The target is an MPN domain-containing protein from an Acidobacteriota bacterium. Its site is a largely hydrophobic stretch of β-strands, bordered by polar and charged residues.

Target sequence: MLPRYGARPVEQFGTVLLDTKHRVLKTAILSVGTRDASLVHPREAFREAAGGGAAAVVLFHNHHSGDSTPSAEDLMLTARLVEAGRVMGIDVVDHLVLADARYCSFKEMGRL

Starting minibinder, 63 residues: PSAEERKEAIKDFLRALFRALGSSPSGRRGRLRVARYLRSLIPEEAYGEFDEALREVMEEEAQ

A model of the two together, with the target as the first chain:
Amino acid sequence: MLPRYGARPVEQFGTVLLDTKHRVLKTAILSVGTRDASLVHPREAFREAAGGGAAAVVLFHNHHSGDSTPSAEDLMLTARLVEAGRVMGIDVVDHLVLADARYCSFKEMGRL
Amino acid sequence: PSAEERKEAIKDFLRALFRALGSSPSGRRGRLRVARYLRSLIPEEAYGEFDEALREVMEEEAQ
Repeated sequence: MLPRYGARPVEQFGTVLLDTKHRVLKTAILSVGTRDASLVHPREAFREAAGGGAAAVVLFHNHHSGDSTPSAEDLMLTARLVEAGRVMGIDVVDHLVLADARYCSFKEMGRL
Repeated sequence: PSAEERKEAIKDFLRALFRALGSSPSGRRGRLRVARYLRSLIPEEAYGEFDEALREVMEEEAQ
């Protein structure tokens, strides 16, 4: 039997584009295929924000494992994206790790 | 963007978020908790359109 309805969980990386008053402008989804979402490059993460004139973003991605605890790779990714955003003038307001109806917020953890 | 366009952008966000979180009935409270956290990140003048968007997306899930 081919697993046509049980396709592998695809990690998604998303950005919520915000204006200067933090109103929602748009949500951009980057499908990472079978890649770990922590491999997302800043140029991919900020593509729509930079092109769309966003002043800020909220980042999110899911863990197919069901564990919303950020990995070491997630910590490194977040630090890279915050620094890239600082250079570009696009504030990273938060990064959410999503799994199994739970979330972990980098802002709540004090890691932004 | 018009008020309707802003609400639709919020709905798209909530749909993507809920898809990433899972849509099982047992997870409904968790999804609402995440949505309430996200509400705290936007300005008060946008709360009405956020709340309306959330109600509409939650209704879509219930069907």

All structures and binding effects here are computed predictions, not experimental observations. Initially, binder helix 1 sets Phe13 against target Val16, Thr27 and Phe60, and its Leu17 and Leu21 against target Leu98. Helix 2 covers target Leu96 and Tyr103. Replacements always refer to the binder, and each mutant is built from and compared with the incumbent, the best design so far.

## Mutant 1

Combining p.Arg6Phe and p.Tyr37Leu pushes predicted binding sharply downward. Binder Tyr37, on helix 2, hydrogen-bonds to target Asp94 and Ser105 and lies against Leu96, Tyr103 and Glu108. Leucine keeps only the Leu96 and Tyr103 contacts. On helix 1, Phe6 substitutes packing for a like-charge approach to target Arg23. The lost hydrogen bonds are a plausible cause, although neither replacement is tested alone.

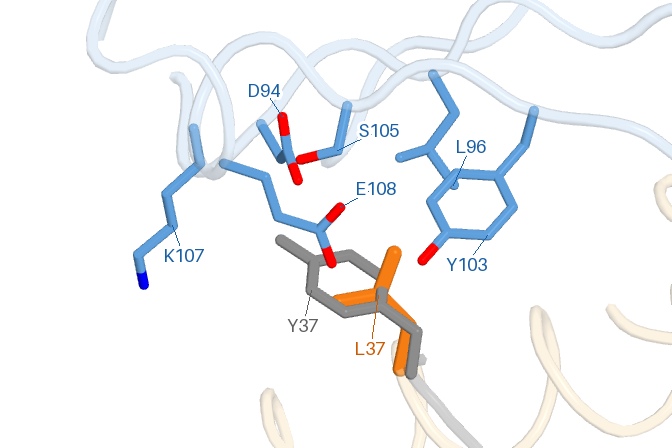
The p.Tyr37Leu site, with the old side chain gray, the new one orange, and target residues including Asp94, Leu96, Tyr103 and Ser105 blue. Only one of the repeated predictions is pictured each time, with dashes for its possible hydrogen bonds; the text goes by what most predictions agree on, which may be fewer bonds.

## Mutant 2

With p.Ala46Ser in place, the binder is predicted to roughly match the incumbent. This helix 3 alanine has no stable target contact, and serine only grazes target Arg23. A salt bridge from binder Glu45 to that arginine appears without evident benefit, and the starting design stays.

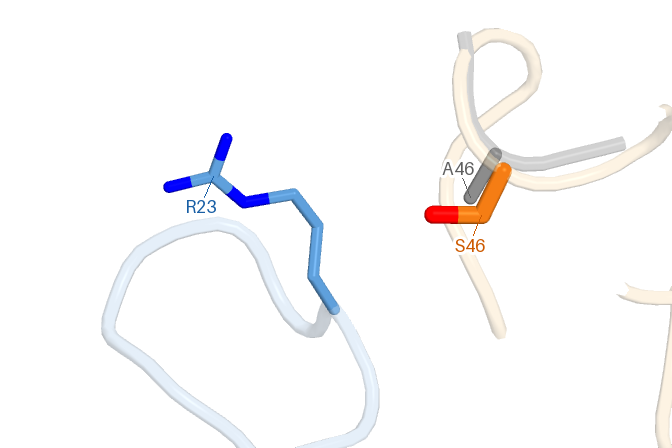
The p.Ala46Ser site with target Arg23.

## Mutant 3

Predicted affinity for p.Phe13His with p.Tyr37Glu is severely compromised. The mutant cannot be placed reliably on the target, so its contacts are unknown. Histidine probably suits the hydrophobic patch at target Val16 and Phe60 less well than phenylalanine, while glutamate would bring negative charge near target Asp94 and Glu108.

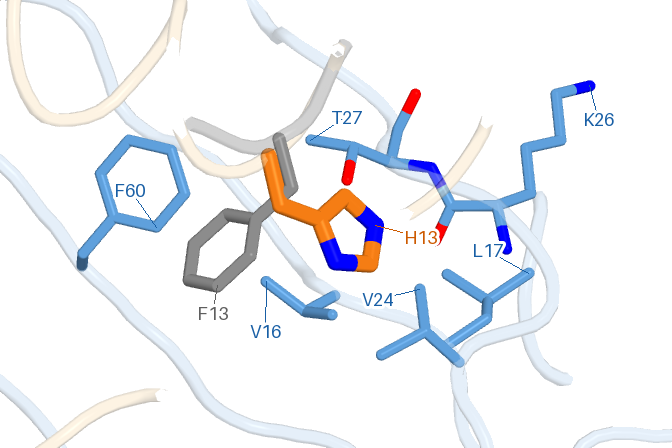
The p.Phe13His site, laid onto the earlier design's pose, with target Val16, Val24, Thr27 and Phe60.

## Mutant 4

The replacement p.Leu17Met pushes predicted binding upward, and this mutant becomes the incumbent. Leucine at this helix 1 position rests on target Leu98, whereas methionine reaches Phe60 and Leu96. Its longer, flexible chain may fit these hydrophobic strand residues better. Nearby contacts also rearrange: binder Ala9 and Phe13 gain target Val24, and binder Ala20 takes over from Phe13 at target Phe60.

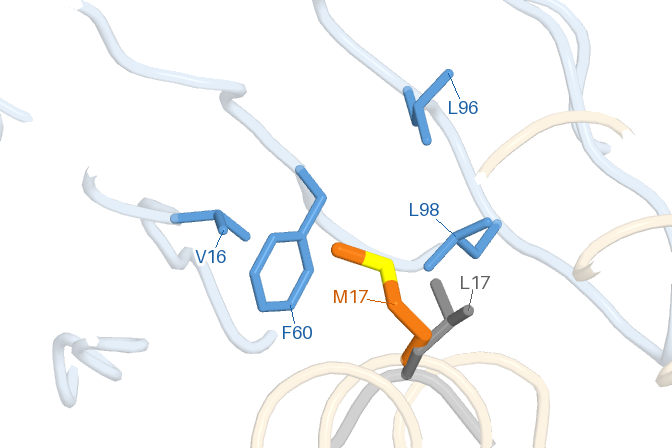
The p.Leu17Met site with target Val16, Phe60, Leu96 and Leu98.

## Mutant 5

With p.Ala16Tyr in place, the binder is expected to underperform the incumbent. The helix 1 alanine lightly brushes target Thr27, Ile29 and Phe60. Tyrosine lies against target Gln12, Ile29 and Phe60 and hydrogen-bonds to Asn62 and the Gln12 backbone. However, binder Ala9 and Phe13 lose target Val24, and binder Ala20 loses target Phe60. The bulky ring may make its contacts at the expense of the helix's overall fit.

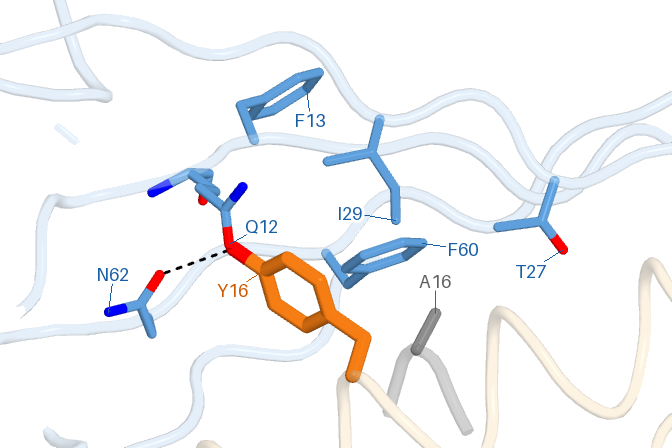
The p.Ala16Tyr site with target Gln12, Ile29, Phe60 and Asn62.

## Mutant 6

Predicted affinity for p.Val34Ile with p.Glu45Val is essentially unaltered, and neither is kept. Isoleucine on helix 2 meets target Tyr103 as valine does, while binder position 45 only skims target Arg23 with either side chain.

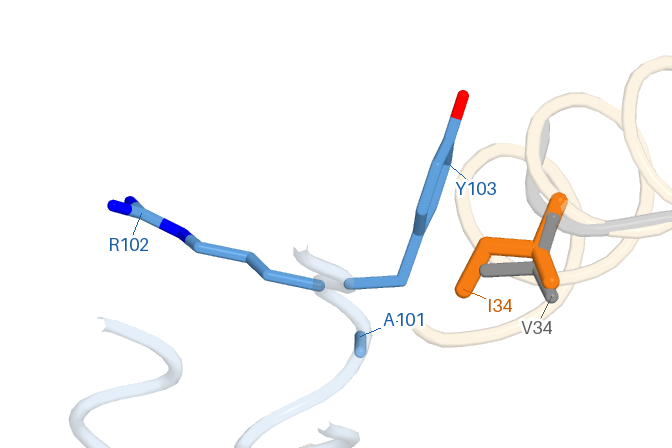
The p.Val34Ile site with target Ala101, Arg102 and Tyr103.

## Mutant 7

Together, p.Ile10Thr and p.Leu38Met push computed binding upward, and both are carried forward. On helix 2, Leu38 scarcely reaches target Leu96, whereas methionine settles against target Val58. On helix 1, threonine loosens the contact that isoleucine makes with target Val24. Binder Ala9 moves from that valine to target Lys26 and gains a backbone hydrogen bond to Thr27, while binder Pro1 meets target Leu25. Both the longer hydrophobic reach and the adjusted helix 1 could contribute, and their effects cannot be separated.

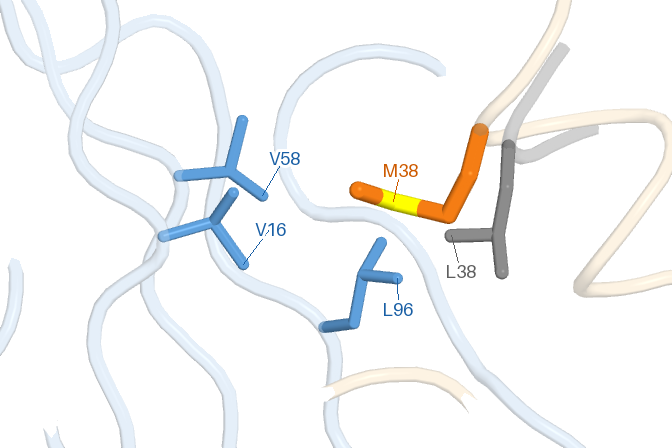
The p.Leu38Met site with target Val16, Val58 and Leu96.

## Mutant 8

With p.Arg6Asp and p.Arg19Glu in place, the binder is predicted to fall short of the incumbent. These helix 1 positions remain marginal: position 6 shifts from target Val24 toward Arg23, and position 19 stays near target Gln12. Binder Pro1 and Ala9 lose their hold on target Leu25 through Thr27, so the charge reversals may act indirectly, despite new backbone hydrogen bonds farther along the helix.

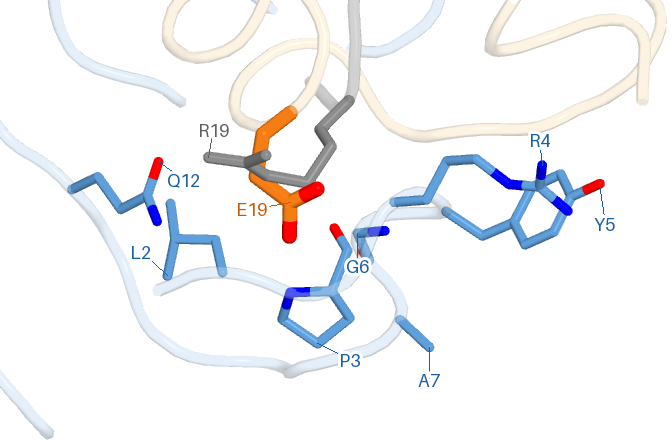
The p.Arg19Glu site with target Pro3, Arg4, Tyr5 and Gln12.

## Mutant 9

Modelled affinity for p.Tyr37Gln with p.Met38Val is heavily compromised, and no reliable bound arrangement emerges. Glutamine lacks the ring that lies on target Leu96 and Tyr103, and valine may be too short to reach target Val58. Either could undermine the grip of helix 2.

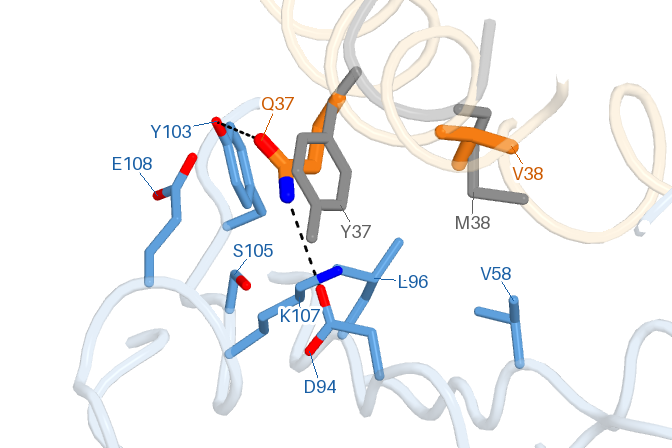
The p.Tyr37Gln and p.Met38Val sites with target Val58, Asp94, Leu96, Tyr103 and Ser105.

## Mutant 10

Pairing p.Met17Leu with p.Arg19Glu pushes predicted binding downward. Leucine keeps target Leu98 but gives up methionine's contact with Phe60, while binder position 19 still only grazes target Gln12. This agrees with the preference for methionine in mutant 4, although the glutamate may share responsibility.

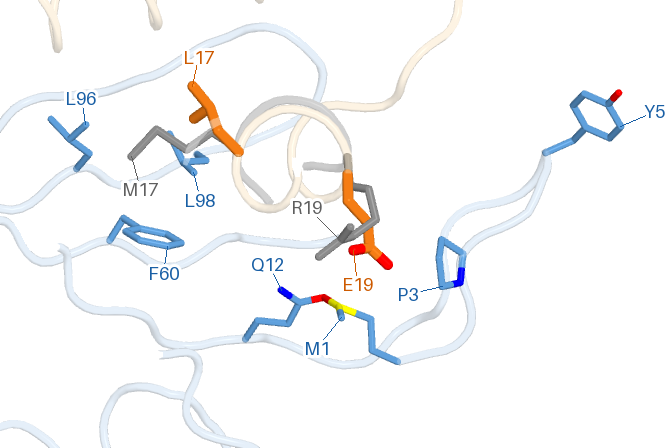
The p.Met17Leu and p.Arg19Glu sites with target Gln12, Phe60, Leu96 and Leu98.

## Mutant 11

With p.Pro1Glu and p.Leu21Gln in place, the binder is expected to trail the incumbent. Its first residue still meets target Leu25. Binder Leu21 nestles against target Leu98, Ala101 and Arg102, whereas glutamine contacts Ala99 and hydrogen-bonds to the Ala99 and Arg102 backbones. Binder Met17 also loses target Phe60. The polar bonds may not repay the lost hydrophobic packing, but removing proline could matter too.

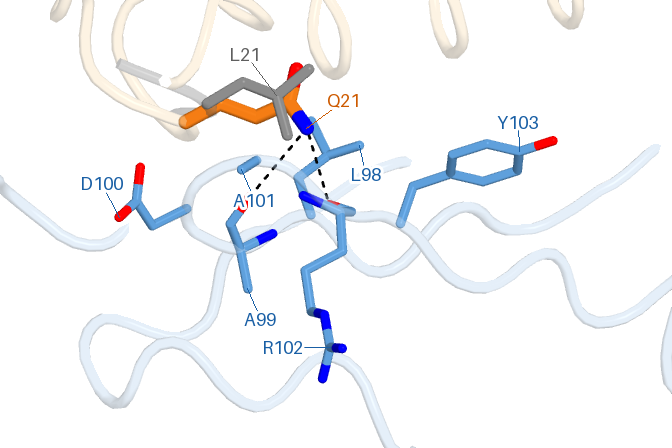
The p.Leu21Gln site with target Leu98, Ala99, Ala101 and Arg102.

## Mutant 12

Computed affinity for p.Arg19Asn is about unaltered, and the incumbent stands. Arginine has only a glancing contact with target Gln12, and asparagine has no persistent partner, suggesting that this side chain contributes little.

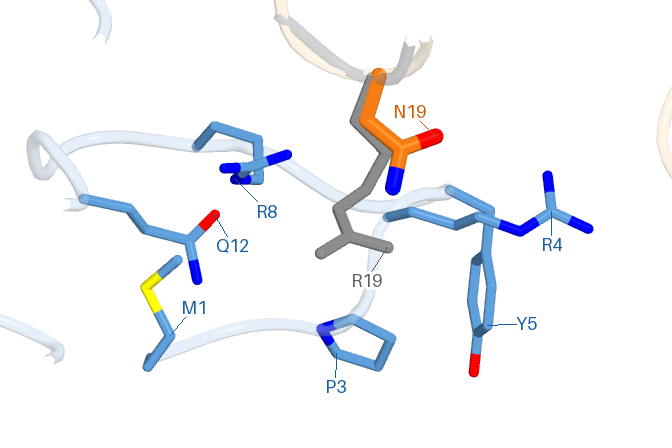
The p.Arg19Asn site with target Arg4, Tyr5, Arg8 and Gln12.

## Mutant 13

Combining p.Arg6Ile and p.Val34Ile drives predicted binding steeply downward. Binder position 6 goes from brushing target Val24 to resting on Arg23, and binder Ile34 adds target Leu96 and Leu98 to the existing Tyr103 contact. Binder Ala9 loses target Lys26 and its hydrogen bond to Thr27, which now bonds to the backbone of binder Phe13. Because p.Val34Ile is tolerated in mutant 6, p.Arg6Ile is the likelier cause, though the backgrounds differ.

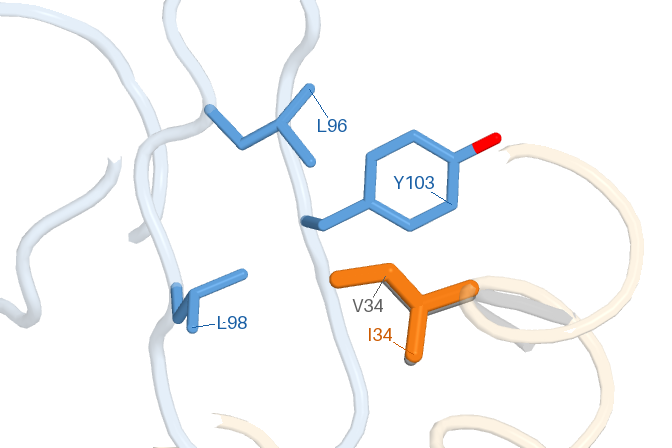
The p.Val34Ile site with target Leu96, Leu98 and Tyr103.

## Mutant 14

With p.Tyr37Arg and p.Glu45Leu in place, the binder is predicted to fall far below the incumbent. Arginine forms a salt bridge with target Glu108 and a hydrogen bond to Tyr103, but loses tyrosine's bonds to Asp94 and Ser105. Leucine removes the salt bridge between binder Glu45 and target Arg23. The binder shifts, and its Met17 and Met38 leave target Phe60 and Val58, respectively. The new charge pair apparently cannot offset these losses.

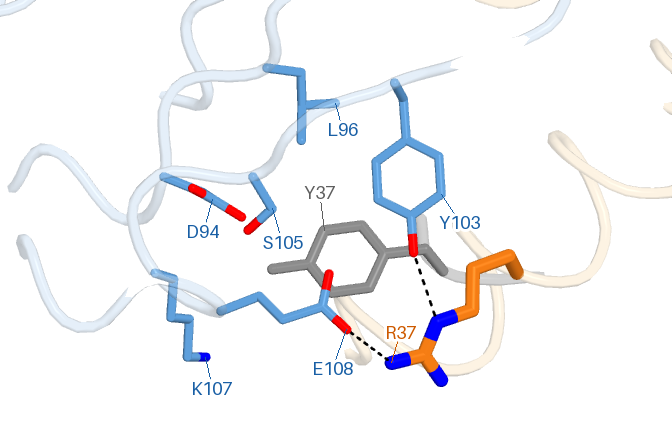
The p.Tyr37Arg site with target Asp94, Tyr103, Ser105 and Glu108.

## Mutant 15

Predicted affinity for p.Pro1Ile is compromised. Both residues sit against target Leu25 from the binder's N-terminus, so the contacts do not explain the decline.

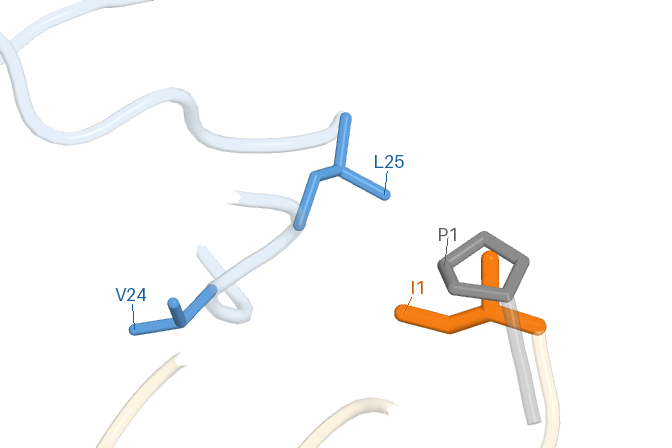
The p.Pro1Ile site with target Val24 and Leu25.

## Mutant 16

Together, p.Pro1Tyr and p.Leu41Glu push modelled binding far downward. Tyrosine keeps the contact with target Leu25. On helix 2, Leu41 lightly touches target His22, Val58, Val93 and Lys107, whereas glutamate makes a salt bridge with Lys107 and a backbone hydrogen bond to His22. Hydrogen bonds from binder Tyr37 to target Ser105 and from binder Leu21 to target Ala101 disappear. A charge beside the valines may unsettle the interface, although its effect is not isolated.

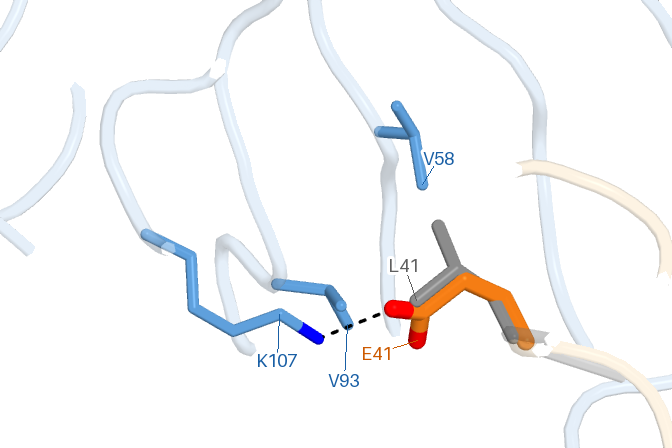
The p.Leu41Glu site with target Val58, Val93 and Lys107.

## The resulting design

The best design is mutant 7, which carries p.Ile10Thr, p.Leu17Met and p.Leu38Met. It is predicted to bind far better than the starting design, and its interface is modelled with confidence.

Final sequence: PSAEERKEATKDFLRAMFRALGSSPSGRRGRLRVARYMRSLIPEEAYGEFDEALREVMEEEAQ

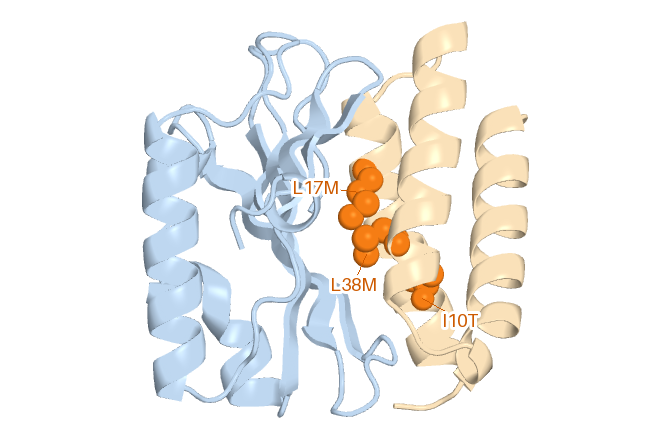
The whole final complex, with the target pale blue, the binder pale orange, and side chains that differ from the start as orange spheres.

The predictions favor a binder that covers the target's strands with hydrophobic side chains: Phe13 on target Val16 and Phe60, Met17 on target Phe60 and Leu98, Leu21 on target Leu98, and Met38 on target Val58. The benefit of flexible methionine is isolated at position 17, while at position 38 it comes together with Thr10. They also favor Tyr37, which combines aromatic packing with hydrogen bonds to target Asp94 and Ser105. Every mutant lacking it fares far worse, though each carries a second replacement.

Elsewhere on the binder, the predictions favor keeping Pro1 and a small residue at position 16, while Asn19 and Ser46 are tolerated. On the weaker evidence of paired replacements, they disfavor removing Arg6, putting polar residues at positions 13 or 21, and putting glutamate at positions 19 or 41. Added hydrogen bonds and salt bridges bring no predicted gain where established hydrophobic packing or the bonds of Tyr37 are sacrificed to make them.